Testing mutations in an antibody Fv against Gp149

The target is Gp149, from Wphvirus, and the binder is an antibody Fv.

Target sequence: MRYKARVAKHRRQHAKVAQLEYDNYMLKEELSITQDELYDALNALRLWYNADETSELTEAYEFTKSFMKKHGIYIITIPFKPKEGE

Starting antibody, heavy and light chains: VH: EVQLVESGGGLVQPGGSLRLSCAASGFTFSRYAMHWVRQAPGKGLEWVAGISLDYDLTYYADSVKGRFTISADTSKNTAYLQMNSLRAEDTAVYYCARGSPAFSPILGYWGQGTLVTVSS VL: DIQMTQSPSSLSASVGDRVTITCRASQDIYNSLAWYQQKPGKAPKLLISWASRLQSGVPSRFSGSGSGTDFTLTISSLQPEDFATYYCQQLLRRSWTFGQGTKVEIK

Here is the predicted structure of the unmutated complex.
């Protein structure tokens, strides 16, 4: 009786450890993906800041647009008249 | 468990065409960017082209722009590199590689490579 | 394009040595650098991304450091299986240029 309860408890503990190890692995993978996406977004900003040529501006714009679209970042453009009485 | 297998390399004359294939398995194909990197015999590595289905982007090295086309078929889990107007300087082993889900080519998984020889 | 220059072009070292390989970018690339190992007849293997992030499954004797233009790959205690050519790669912008490589030979 007591021996079977000990065996069952050890099996439950091992199952919990295995689940935690799997969860930890999945969290580490998602963290790595998120870090890569963060650094890609930072690199897009760095390209905008340092762009010296039209081709660099085009690539930065296309990446930024695609990044915002993929992540559901929607910018509502409000029409404005350039430089007419402020 | 991630596997990438290139095929389609061979000998071709200058001005000819080849299509390389990269059959992928062991991951959700559309989630990751796929890249081609080449290595001329005895030389270093050169990034050639990349495709991100998630970001809907394609990129090319200046040396191949206008001649090479990267594409992907999600129903076959396969990336392609169509190479046209081949030149002697395109001679290399061509690797396909899986990048991160984002676009920068952090190339964590590589195929075995396929040799393309451009010679008369 | 951003040029990536590795030093030395080759080196010989004994098992157990501390080996340092450097990579210099022609402009500020922040932490946007990866390191690869390639053995003869094989595809490259990713070691390090974002200058210092060790790839899963890579031995802890490998480490990366640096930012801006100057980067270092260190092997704290060289092992026989570390005989290879090592490449850095900038991750800032297209063409994502590789360095020319550093060949490490075991004495």
């Amino acid at each position: 009786m007591r021996y079977k309860a000990r065996v069952a408890k050890h099996r439950r503990q091992h199952a919990k450890v295995a689940q935690l190890e799997y969860d930890n692995y999945m969290l580490k993978e998602e963290l790595s993906i998120t870090q890569d996406e963060l650094y890609d977004a930072l690199n897009a900003l760095r390209l905008w800041y340092n762009a010296d040529e039209t081709s660099e501006l085009t690539e930065a714009y296309e990446f930024t647009k695609s990044f915002m679209k993929k992540h559901g970042i929607y910018i509502i453009t409000i029409p404005f008249k350039p430089k007419e009485g402020e | 468990e991630v596997q990438l297998v290139e095929s389609g390399g061979g000998l071709v004359q200058p001005g000819g065409s080849l299509r390389l294939s990269c059959a992928a398995s062991g991951f959700t194909f559309s989630r990751y960017a796929m890249h081609w990197v080449r290595q001329a015999p005895g030389k270093g590595l050169e990034w050639v082209a990349g495709i991100s289905l998630d970001y809907d982007l394609t990129y090319y090295a200046d040396s191949v722009k206008g001649r090479f086309t990267i594409s992907a078929d999600t129903s076959k889990n396969t990336a392609y590199l169509q190479m046209n107007s081949l030149r002697a300087e395109d001679t290399a082993v061509y690797y396909c590689a899986r990048g991160s889900p984002a676009f920068s080519p952090i190339l964590g998984y590589w195929g075995q490579g396929t040799l393309v020889t451009v010679s008369s | 394009d951003i040029q990536m220059t590795q030093s030395p072009s080759s080196l010989s070292a004994s098992v157990g040595d501390r080996v340092t390989i450097t990579c210099r970018a022609s402009q500020d690339i922040y932490n946007s650098l990866a390191w690869y190992q390639q053995k003869p007849g094989k595809a490259p293997k990713l070691l390090i991304s974002w200058a210092s992030r060790l790839q899963s499954g890579v031995p802890s004797r490998f480490s990366g450091s640096g930012s801006g233009t100057d980067f270092t790959l260190t092997i704290s205690s060289l092992q026989p299986e570390d005989f290879a050519t090592y490449y850095c790669q900038q991750l800032l912008r297209r063409s994502w240029t590789f360095g020319q490589g550093t060949k490490v030979e075991i004495k």

The structures here are computed, and each binding effect is judged from those models and not measured, so whether any of these antibodies really binds is unknown.

1. Problem: Light-chain Leu92 sits in CDR-L3, counting straight along the chain. Is the Leu92 to Phe variant predicted to improve on the starting antibody, our first reference?

Solution: Yes, a predicted improvement, and Phe92 is carried forward. Leu92 packs against the target's Asn43 and Arg46. Phe92 keeps both and also reaches Leu47, while neighboring light-chain Arg93 and Arg94 gain contacts with the target's Glu59. Two contacts elsewhere disappear, including the backbone hydrogen bond from light-chain Leu91 to Asn43. The broader nonpolar surface may help, though the contacts alone cannot prove it.

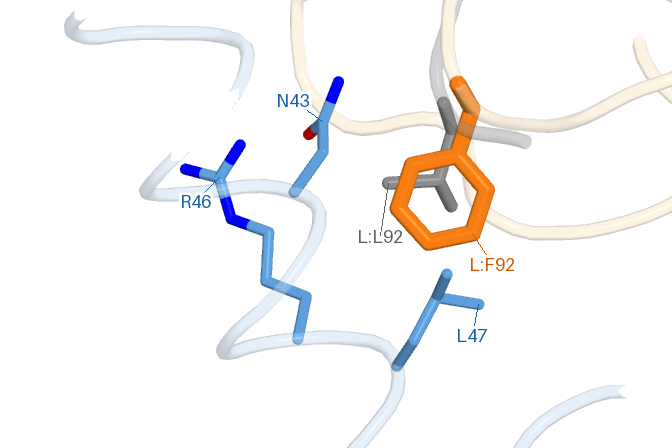
Light-chain Leu92 to Phe, with the old side chain in gray, the new one in orange and target residues Asn43, Arg46 and Leu47 in blue. The close-ups each come from a single predicted structure, whose polar contacts are dashed; the description keeps to bonds found in a majority of the models.

2. Problem: Light-chain Tyr30 lies in CDR-L1. Sort Tyr30 to Gly into one of three bins by predicted binding: stronger binder, weaker binder, or no change.

Solution: Weaker binder, by prediction. In the reference, Tyr30 packs against the target's Arg46 and hydrogen-bonds to Asn50. Gly30 loses the hydrogen bond and keeps only a trace of contact with Arg46. Heavy-chain Phe103 picks up packing on the target's Phe63, but that does not rescue the variant. The likely reason is that glycine has no side chain to lay against Arg46.

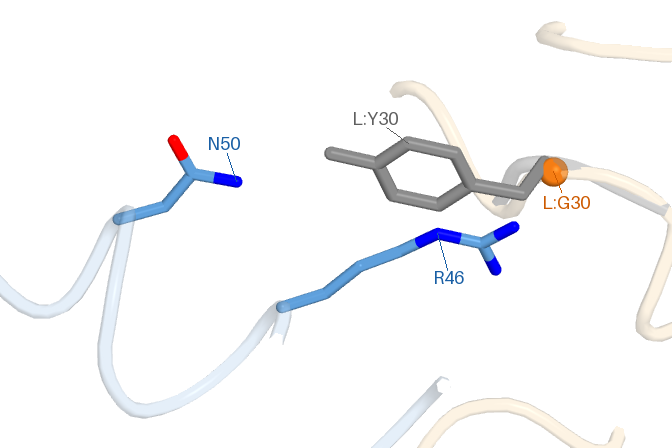
Light-chain Tyr30 to Gly, shown with target residues Arg46 and Asn50.

3. Problem: Heavy-chain Ser104 is in CDR-H3. Is predicted binding to Gp149 higher or lower after Ser104 to Met?

Solution: Lower, and by a large margin in the prediction. Ser104 hydrogen-bonds to the target's Asp40 through both its side chain and its backbone. With Met104, the modelling no longer settles on a complex it can trust, so there are no new contacts to read. A plausible reason is polarity: methionine's side chain is nonpolar and a poor replacement for serine's hydroxyl beside a charged aspartate.

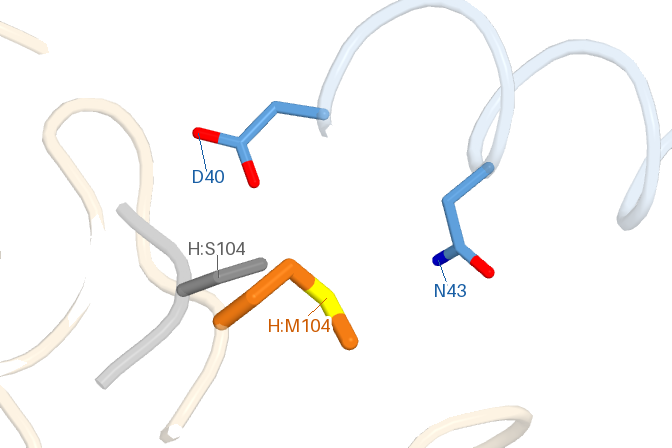
Heavy-chain Ser104 to Met, shown with target residues Asp40 and Asn43.

4. Problem: Three residues earlier in CDR-H3 is heavy-chain Pro101. Would the Pro101 to Met variant be a predicted improvement on the reference?

Solution: No, a large step backward in the prediction. Pro101 packs against the target's Ile33, and its backbone hydrogen-bonds to Lys70. The Met101 model gives no dependable placement on the target. Methionine is nonpolar too, so a loss of greasy character does not explain the result. Proline's rigidity may matter here, but the contacts cannot confirm it.

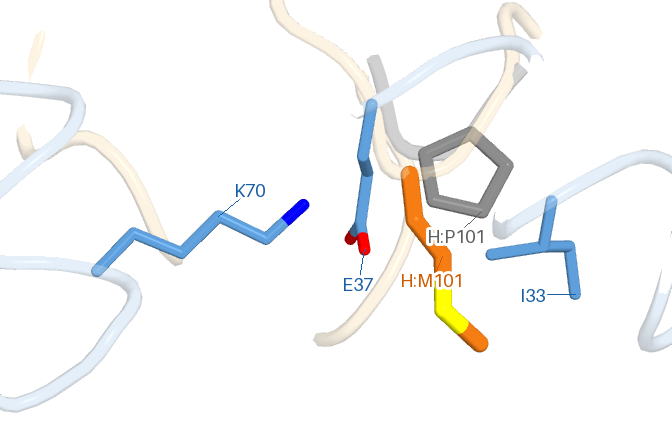
Heavy-chain Pro101 to Met, shown with target residues Ile33, Glu37 and Lys70.

5. Problem: Heavy-chain Tyr55 belongs to CDR-H2. Sort Tyr55 to Phe by predicted effect: stronger binder, weaker binder, or no change.

Solution: Weaker binder, with a large predicted drop. Tyr55 packs against the target's Phe63, Ser66, Phe67 and Lys70. Its side chain hydrogen-bonds to Glu37, and its backbone to Ser66. The mutation keeps the aromatic ring and removes only the hydroxyl, yet the predicted complex becomes unreliable. The inference is that the polar contact with Glu37 matters alongside the packing.

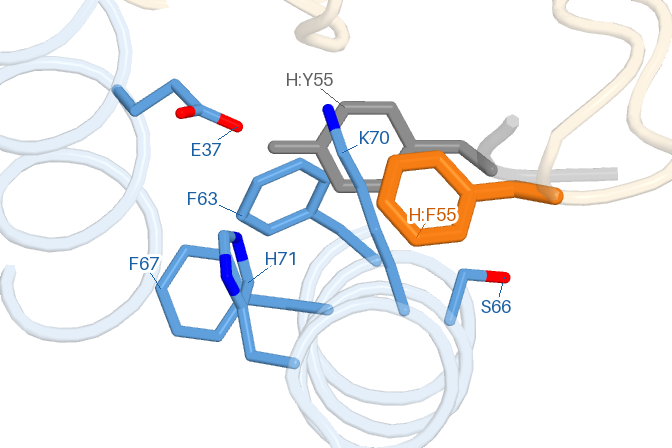
Heavy-chain Tyr55 to Phe, laid onto the earlier design's pose, with target residues Glu37, Phe63, Ser66, Phe67, Lys70 and His71.

6. Problem: Back to light-chain position 92, where the reference now has Phe. Is predicted binding higher or lower after Phe92 to Ala?

Solution: Neither; the prediction is essentially the same, and the reference keeps Phe92. Ala92 gives up the packing on the target's Arg46 and Leu47 and only grazes Asn43. Light-chain Tyr30 and Arg93 lose contacts too. In return, light-chain Asp28 forms a salt bridge with Arg46, and heavy-chain Phe103 packs on Phe63. These gains may offset the losses, so a large side chain at 92 does not look essential.

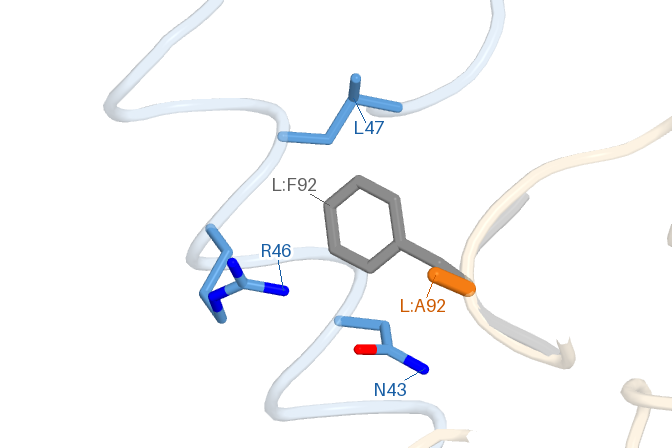
Light-chain Phe92 to Ala, shown with target residues Asn43, Arg46 and Leu47.

7. Problem: Light-chain Arg53 sits in CDR-L2. Is the Arg53 to Leu variant predicted to be better than the reference?

Solution: No, the prediction is far worse. Arg53 forms a salt bridge with the target's Asp36, and its side chain hydrogen-bonds to Gln35 and to the backbone of Ser32. With Leu53, no believable arrangement of the complex emerges. Leucine has neither charge nor hydrogen-bonding groups in its side chain, so it cannot replace any of these contacts, which probably accounts for the drop.

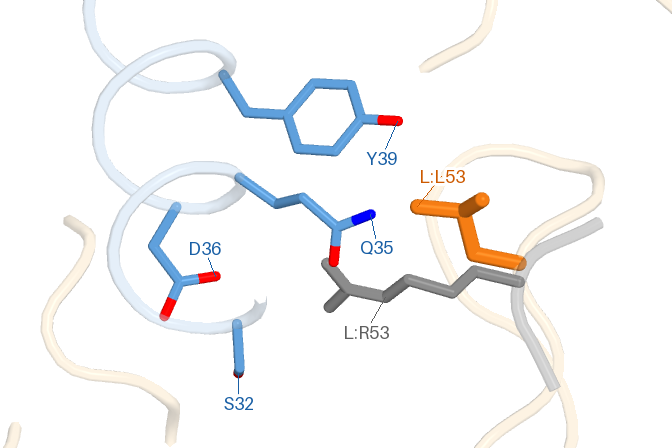
Light-chain Arg53 to Leu, shown with target residues Ser32, Gln35, Asp36 and Tyr39.

8. Problem: Light-chain Tyr30 again, this time with an acidic replacement. Sort Tyr30 to Asp: predicted stronger binder, weaker binder, or no change?

Solution: Weaker binder, by prediction. The hydrogen bond to the target's Asn50 goes, and the packing on Arg46 shrinks to a slight touch. Opposite charges attract, so an aspartate near Arg46 might look promising, but the model shows no salt bridge between them. As with Gly30, the lost packing on Arg46 is the likelier cause.

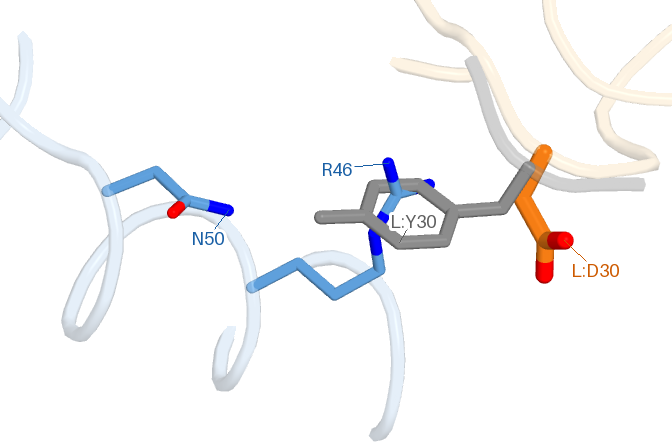
Light-chain Tyr30 to Asp, shown with target residues Arg46 and Asn50.

9. Problem: Heavy-chain Ile106 is near the end of CDR-H3. Is predicted binding higher or lower after Ile106 to Leu?

Solution: Lower, according to the prediction. Ile106 packs against the target's Asp36, and Leu106 hardly meets it. Other contacts go as well: light-chain Trp50 stops packing on Asp36, and light-chain Arg53 loses its hydrogen bond to the backbone of Ser32. Heavy-chain Phe103 gains packing on Phe63. Isoleucine and leucine are equally nonpolar, so the difference probably comes from side-chain shape.

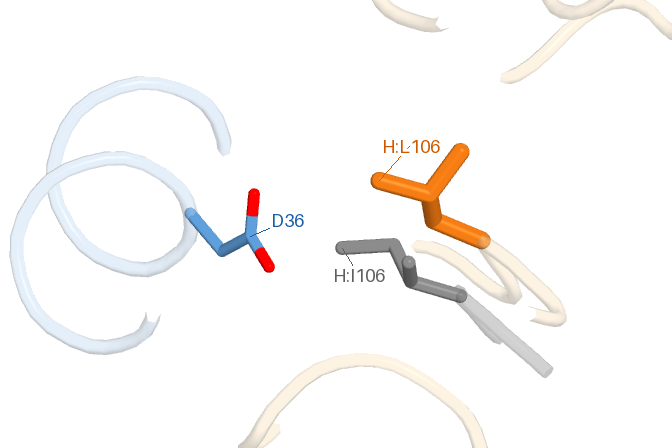
Heavy-chain Ile106 to Leu, shown with target residue Asp36.

10. Problem: Heavy-chain Tyr32 is in CDR-H1. Is the Tyr32 to Asp variant a predicted improvement on the reference?

Solution: No, a large step backward in the prediction. Tyr32 makes only light contact with the target's Glu29 and Ile33, so there is little at the interface to lose. Even so, the Asp32 model fails to place the antibody convincingly. One possible reason is that a negative charge is unwelcome close to Glu29, which is also negative, but such slight contacts leave this uncertain.

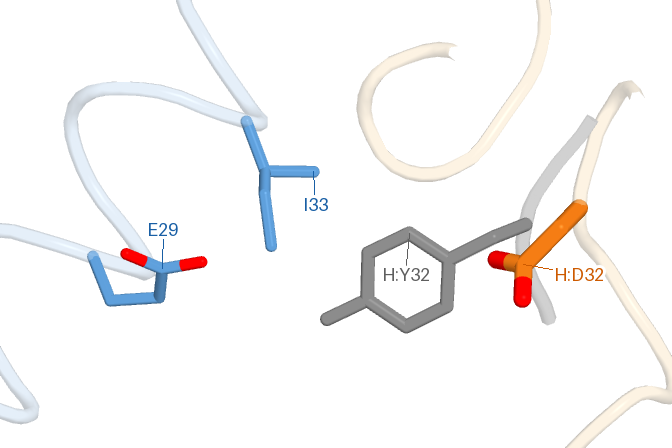
Heavy-chain Tyr32 to Asp, laid onto the earlier design's pose, with target residues Glu29 and Ile33.

11. Problem: Light-chain position 30 once more, now trimmed to a methyl group. Sort Tyr30 to Ala: predicted stronger binder, weaker binder, or no change?

Solution: No change, by prediction, so the reference keeps Tyr30. Ala30 loses the hydrogen bond to the target's Asn50 but still packs against Arg46. Compare Gly30 and Asp30, which lose that bond and most of the Arg46 contact as well. The inference is that packing on Arg46 counts for more here than the bond to Asn50.

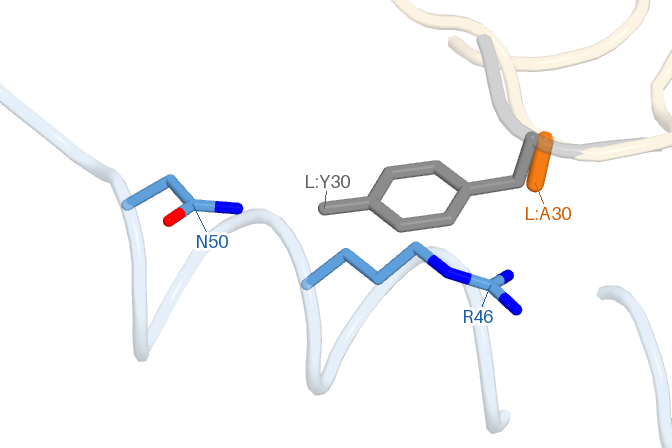
Light-chain Tyr30 to Ala, shown with target residues Arg46 and Asn50.

12. Problem: Heavy-chain Arg31 neighbors Tyr32 in CDR-H1. Is predicted binding higher or lower after Arg31 to Tyr?

Solution: Lower, with a large predicted loss. Arg31 forms a salt bridge with the target's Glu30. Once Tyr31 takes its place, the predicted complex is too uncertain to interpret. Tyrosine is normally uncharged, so it cannot keep the salt bridge, and that is the most likely reason for the fall.

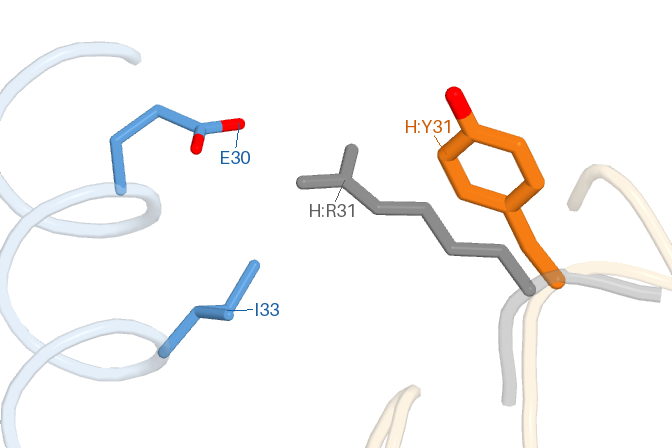
Heavy-chain Arg31 to Tyr, laid onto the earlier design's pose, with target residues Glu30 and Ile33.

13. Problem: Light-chain Leu91 sits beside Phe92 in CDR-L3. Is the Leu91 to Pro variant predicted to outperform the reference?

Solution: No, the prediction is far worse. Leu91 only brushes the target's Asn43, and Pro91 has no lasting contact at all. The larger changes are elsewhere: heavy-chain Tyr55 loses its hydrogen bond to Glu37, heavy-chain Ile106 its packing on Asp36, and light-chain Arg93 its packing on Glu59. Proline restricts the backbone, so it may disturb the loop, but the direct contacts do not explain the result.

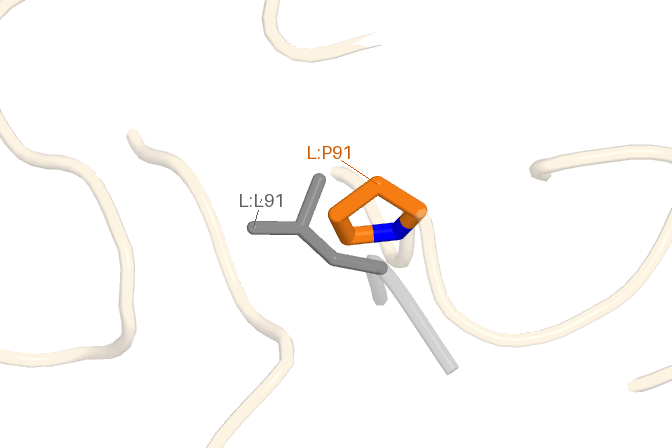
Light-chain Leu91 to Pro, where no target residue is close enough to be drawn.

14. Problem: Heavy-chain Tyr59 is in CDR-H2. Sort Tyr59 to Val: predicted stronger binder, weaker binder, or no change?

Solution: Stronger binder, by prediction. Val59 joins Phe92 in the new reference. Tyr59 makes only faint contact with the target's Glu59, Glu62 and Phe63, and Val59 makes none that lasts. The gains are on the light chain, where Arg53 adds a hydrogen bond to Ser32 and Arg94 adds packing on Glu59 and a salt bridge with Glu62. Arg93 loses its packing on Glu59. Why a change at heavy-chain 59 should bring this about is not clear from the contacts.

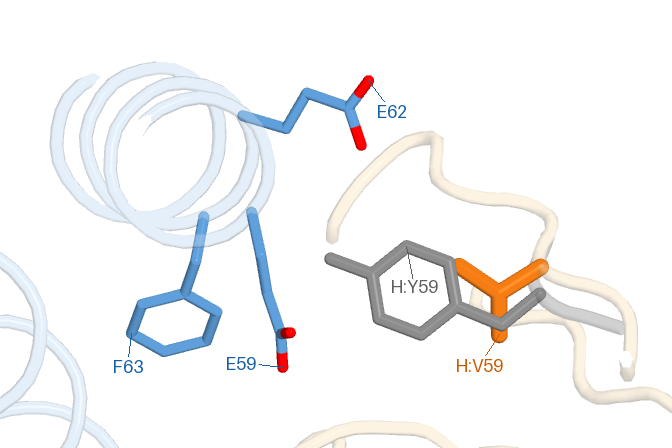
Heavy-chain Tyr59 to Val, shown with target residues Glu59, Glu62 and Phe63.

15. Problem: Light-chain Arg53 to Leu returns, now in the reference with Val59. Is predicted binding higher or lower this time?

Solution: Lower, again by a large predicted margin. Arg53 now does a little more than before: alongside its salt bridge with the target's Asp36 and its bond to Gln35, it packs on Ser32 and hydrogen-bonds to that residue's side chain and backbone. Leu53 again leaves the model without a credible complex. The same inference holds, that an uncharged, nonpolar side chain cannot do arginine's work here.

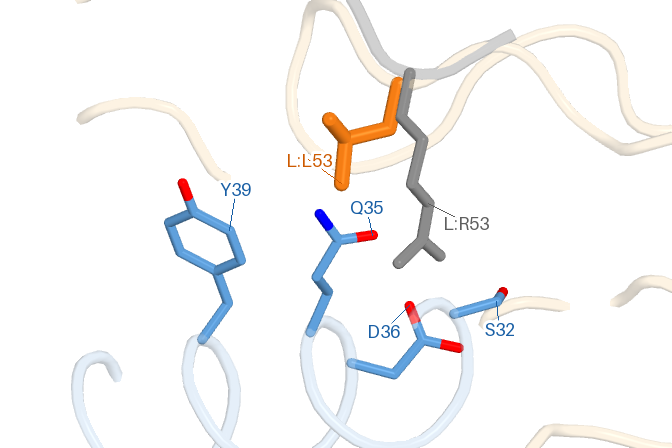
Light-chain Arg53 to Leu in the updated reference, shown with target residues Ser32, Gln35, Asp36 and Tyr39.

16. Problem: Heavy-chain Ser100 is in CDR-H3. Is the Ser100 to Gly variant predicted to improve on the reference?

Solution: No, a large step backward in the prediction. Ser100 hydrogen-bonds to the target's Asp36 through its side chain. Gly100 has no side chain to make that bond, and the model cannot fix the antibody's position with any certainty. Losing the hydroxyl is the likely cause, though glycine's extra flexibility could also contribute.

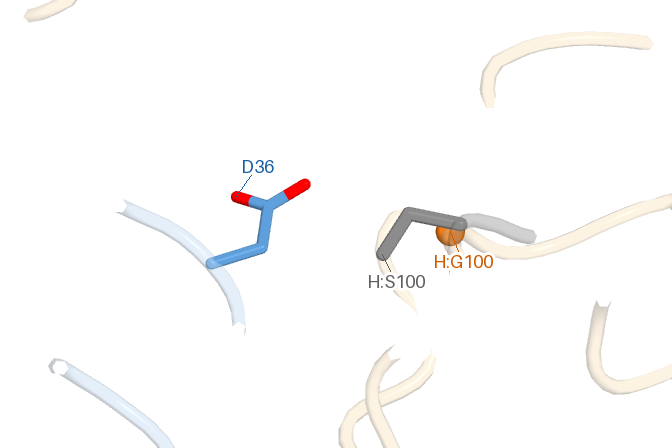
Heavy-chain Ser100 to Gly, shown with target residue Asp36.

17. Problem: Light-chain Tyr30 to Phe removes a hydroxyl and keeps the ring. Sort it: predicted stronger binder, weaker binder, or no change?

Solution: No change, by prediction, and Tyr30 stays in the reference. Phe30 loses the hydrogen bond to the target's Asn50 and still packs against Arg46, just as Ala30 does. This supports the earlier inference that the Asn50 bond is dispensable so long as the packing on Arg46 remains.

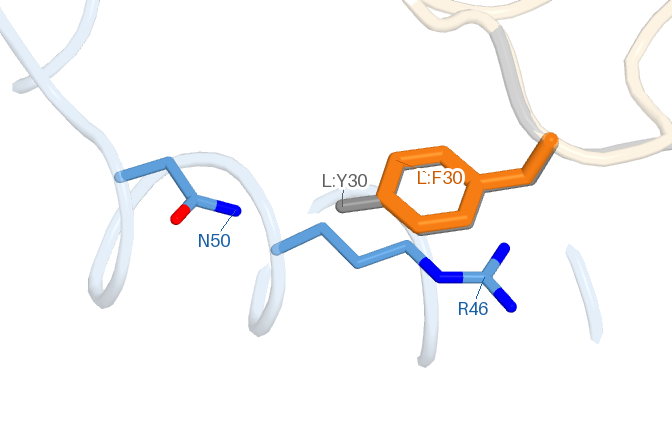
Light-chain Tyr30 to Phe, shown with target residues Arg46 and Asn50.

18. Problem: Light-chain Arg94 closes this stretch of CDR-L3. Is predicted binding higher or lower after Arg94 to Gln?

Solution: Neither; the prediction is roughly equal, and Arg94 stays. Uncharged Gln94 gives up the salt bridges with the target's Glu59 and Glu62 but keeps the packing on Glu59 and the backbone hydrogen bond to it. Those remaining contacts may be enough, especially as light-chain Arg93 also forms salt bridges with Glu56 and Glu59 in the reference.

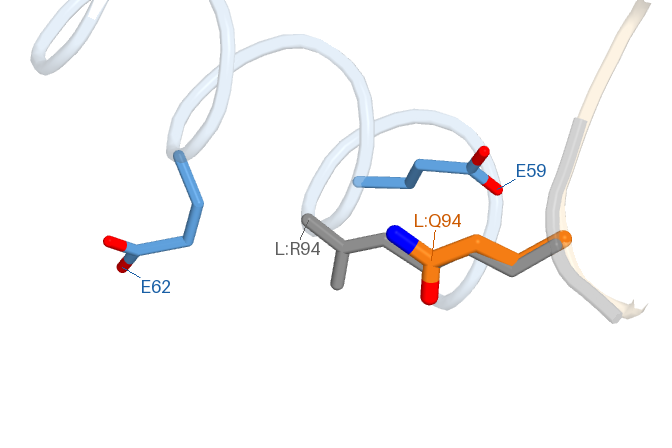
Light-chain Arg94 to Gln, shown with target residues Glu59 and Glu62.

The best design overall carries two mutations, light-chain Leu92 to Phe and heavy-chain Tyr59 to Val. It is predicted to be far better than the starting antibody, although confidence in its modelled interface is only moderate.

Final antibody, heavy and light chains: VH: EVQLVESGGGLVQPGGSLRLSCAASGFTFSRYAMHWVRQAPGKGLEWVAGISLDYDLTVYADSVKGRFTISADTSKNTAYLQMNSLRAEDTAVYYCARGSPAFSPILGYWGQGTLVTVSS VL: DIQMTQSPSSLSASVGDRVTITCRASQDIYNSLAWYQQKPGKAPKLLISWASRLQSGVPSRFSGSGSGTDFTLTISSLQPEDFATYYCQQLFRRSWTFGQGTKVEIK

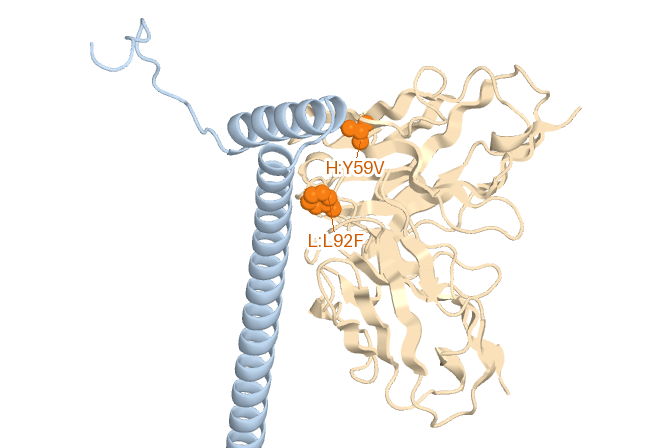
The whole final complex, with the target in pale blue, the binder in pale orange and the side chains that differ from the start as orange spheres.

What does Gp149 want from a binder? The face modelled here is rich in acidic residues, and the predictions favor meeting them with positive charge and small polar groups. Light-chain Arg53, facing Asp36, and heavy-chain Arg31, facing Glu30, are best kept as arginine. In CDR-H3, Ser100 and Ser104 suit Asp36 and Asp40, and Pro101 and Ile106 also did better than their one tested replacement each. Heavy-chain Tyr55 needs both its ring, for the patch around Phe63 and Phe67, and its hydroxyl, for Glu37.

Other positions are more forgiving. Light-chain 30 accepts Tyr, Phe or Ala, all of which pack on Arg46, but Gly and Asp are best avoided. At light-chain 92, Phe is favored over Leu, yet Ala does about as well as Phe. Light-chain 94 tolerates Gln. Heavy-chain 59 favors Val over Tyr for reasons the contacts leave open. The predictions also advise against Pro at light-chain 91 and Asp at heavy-chain 32, even though the original residues there hardly contact the target.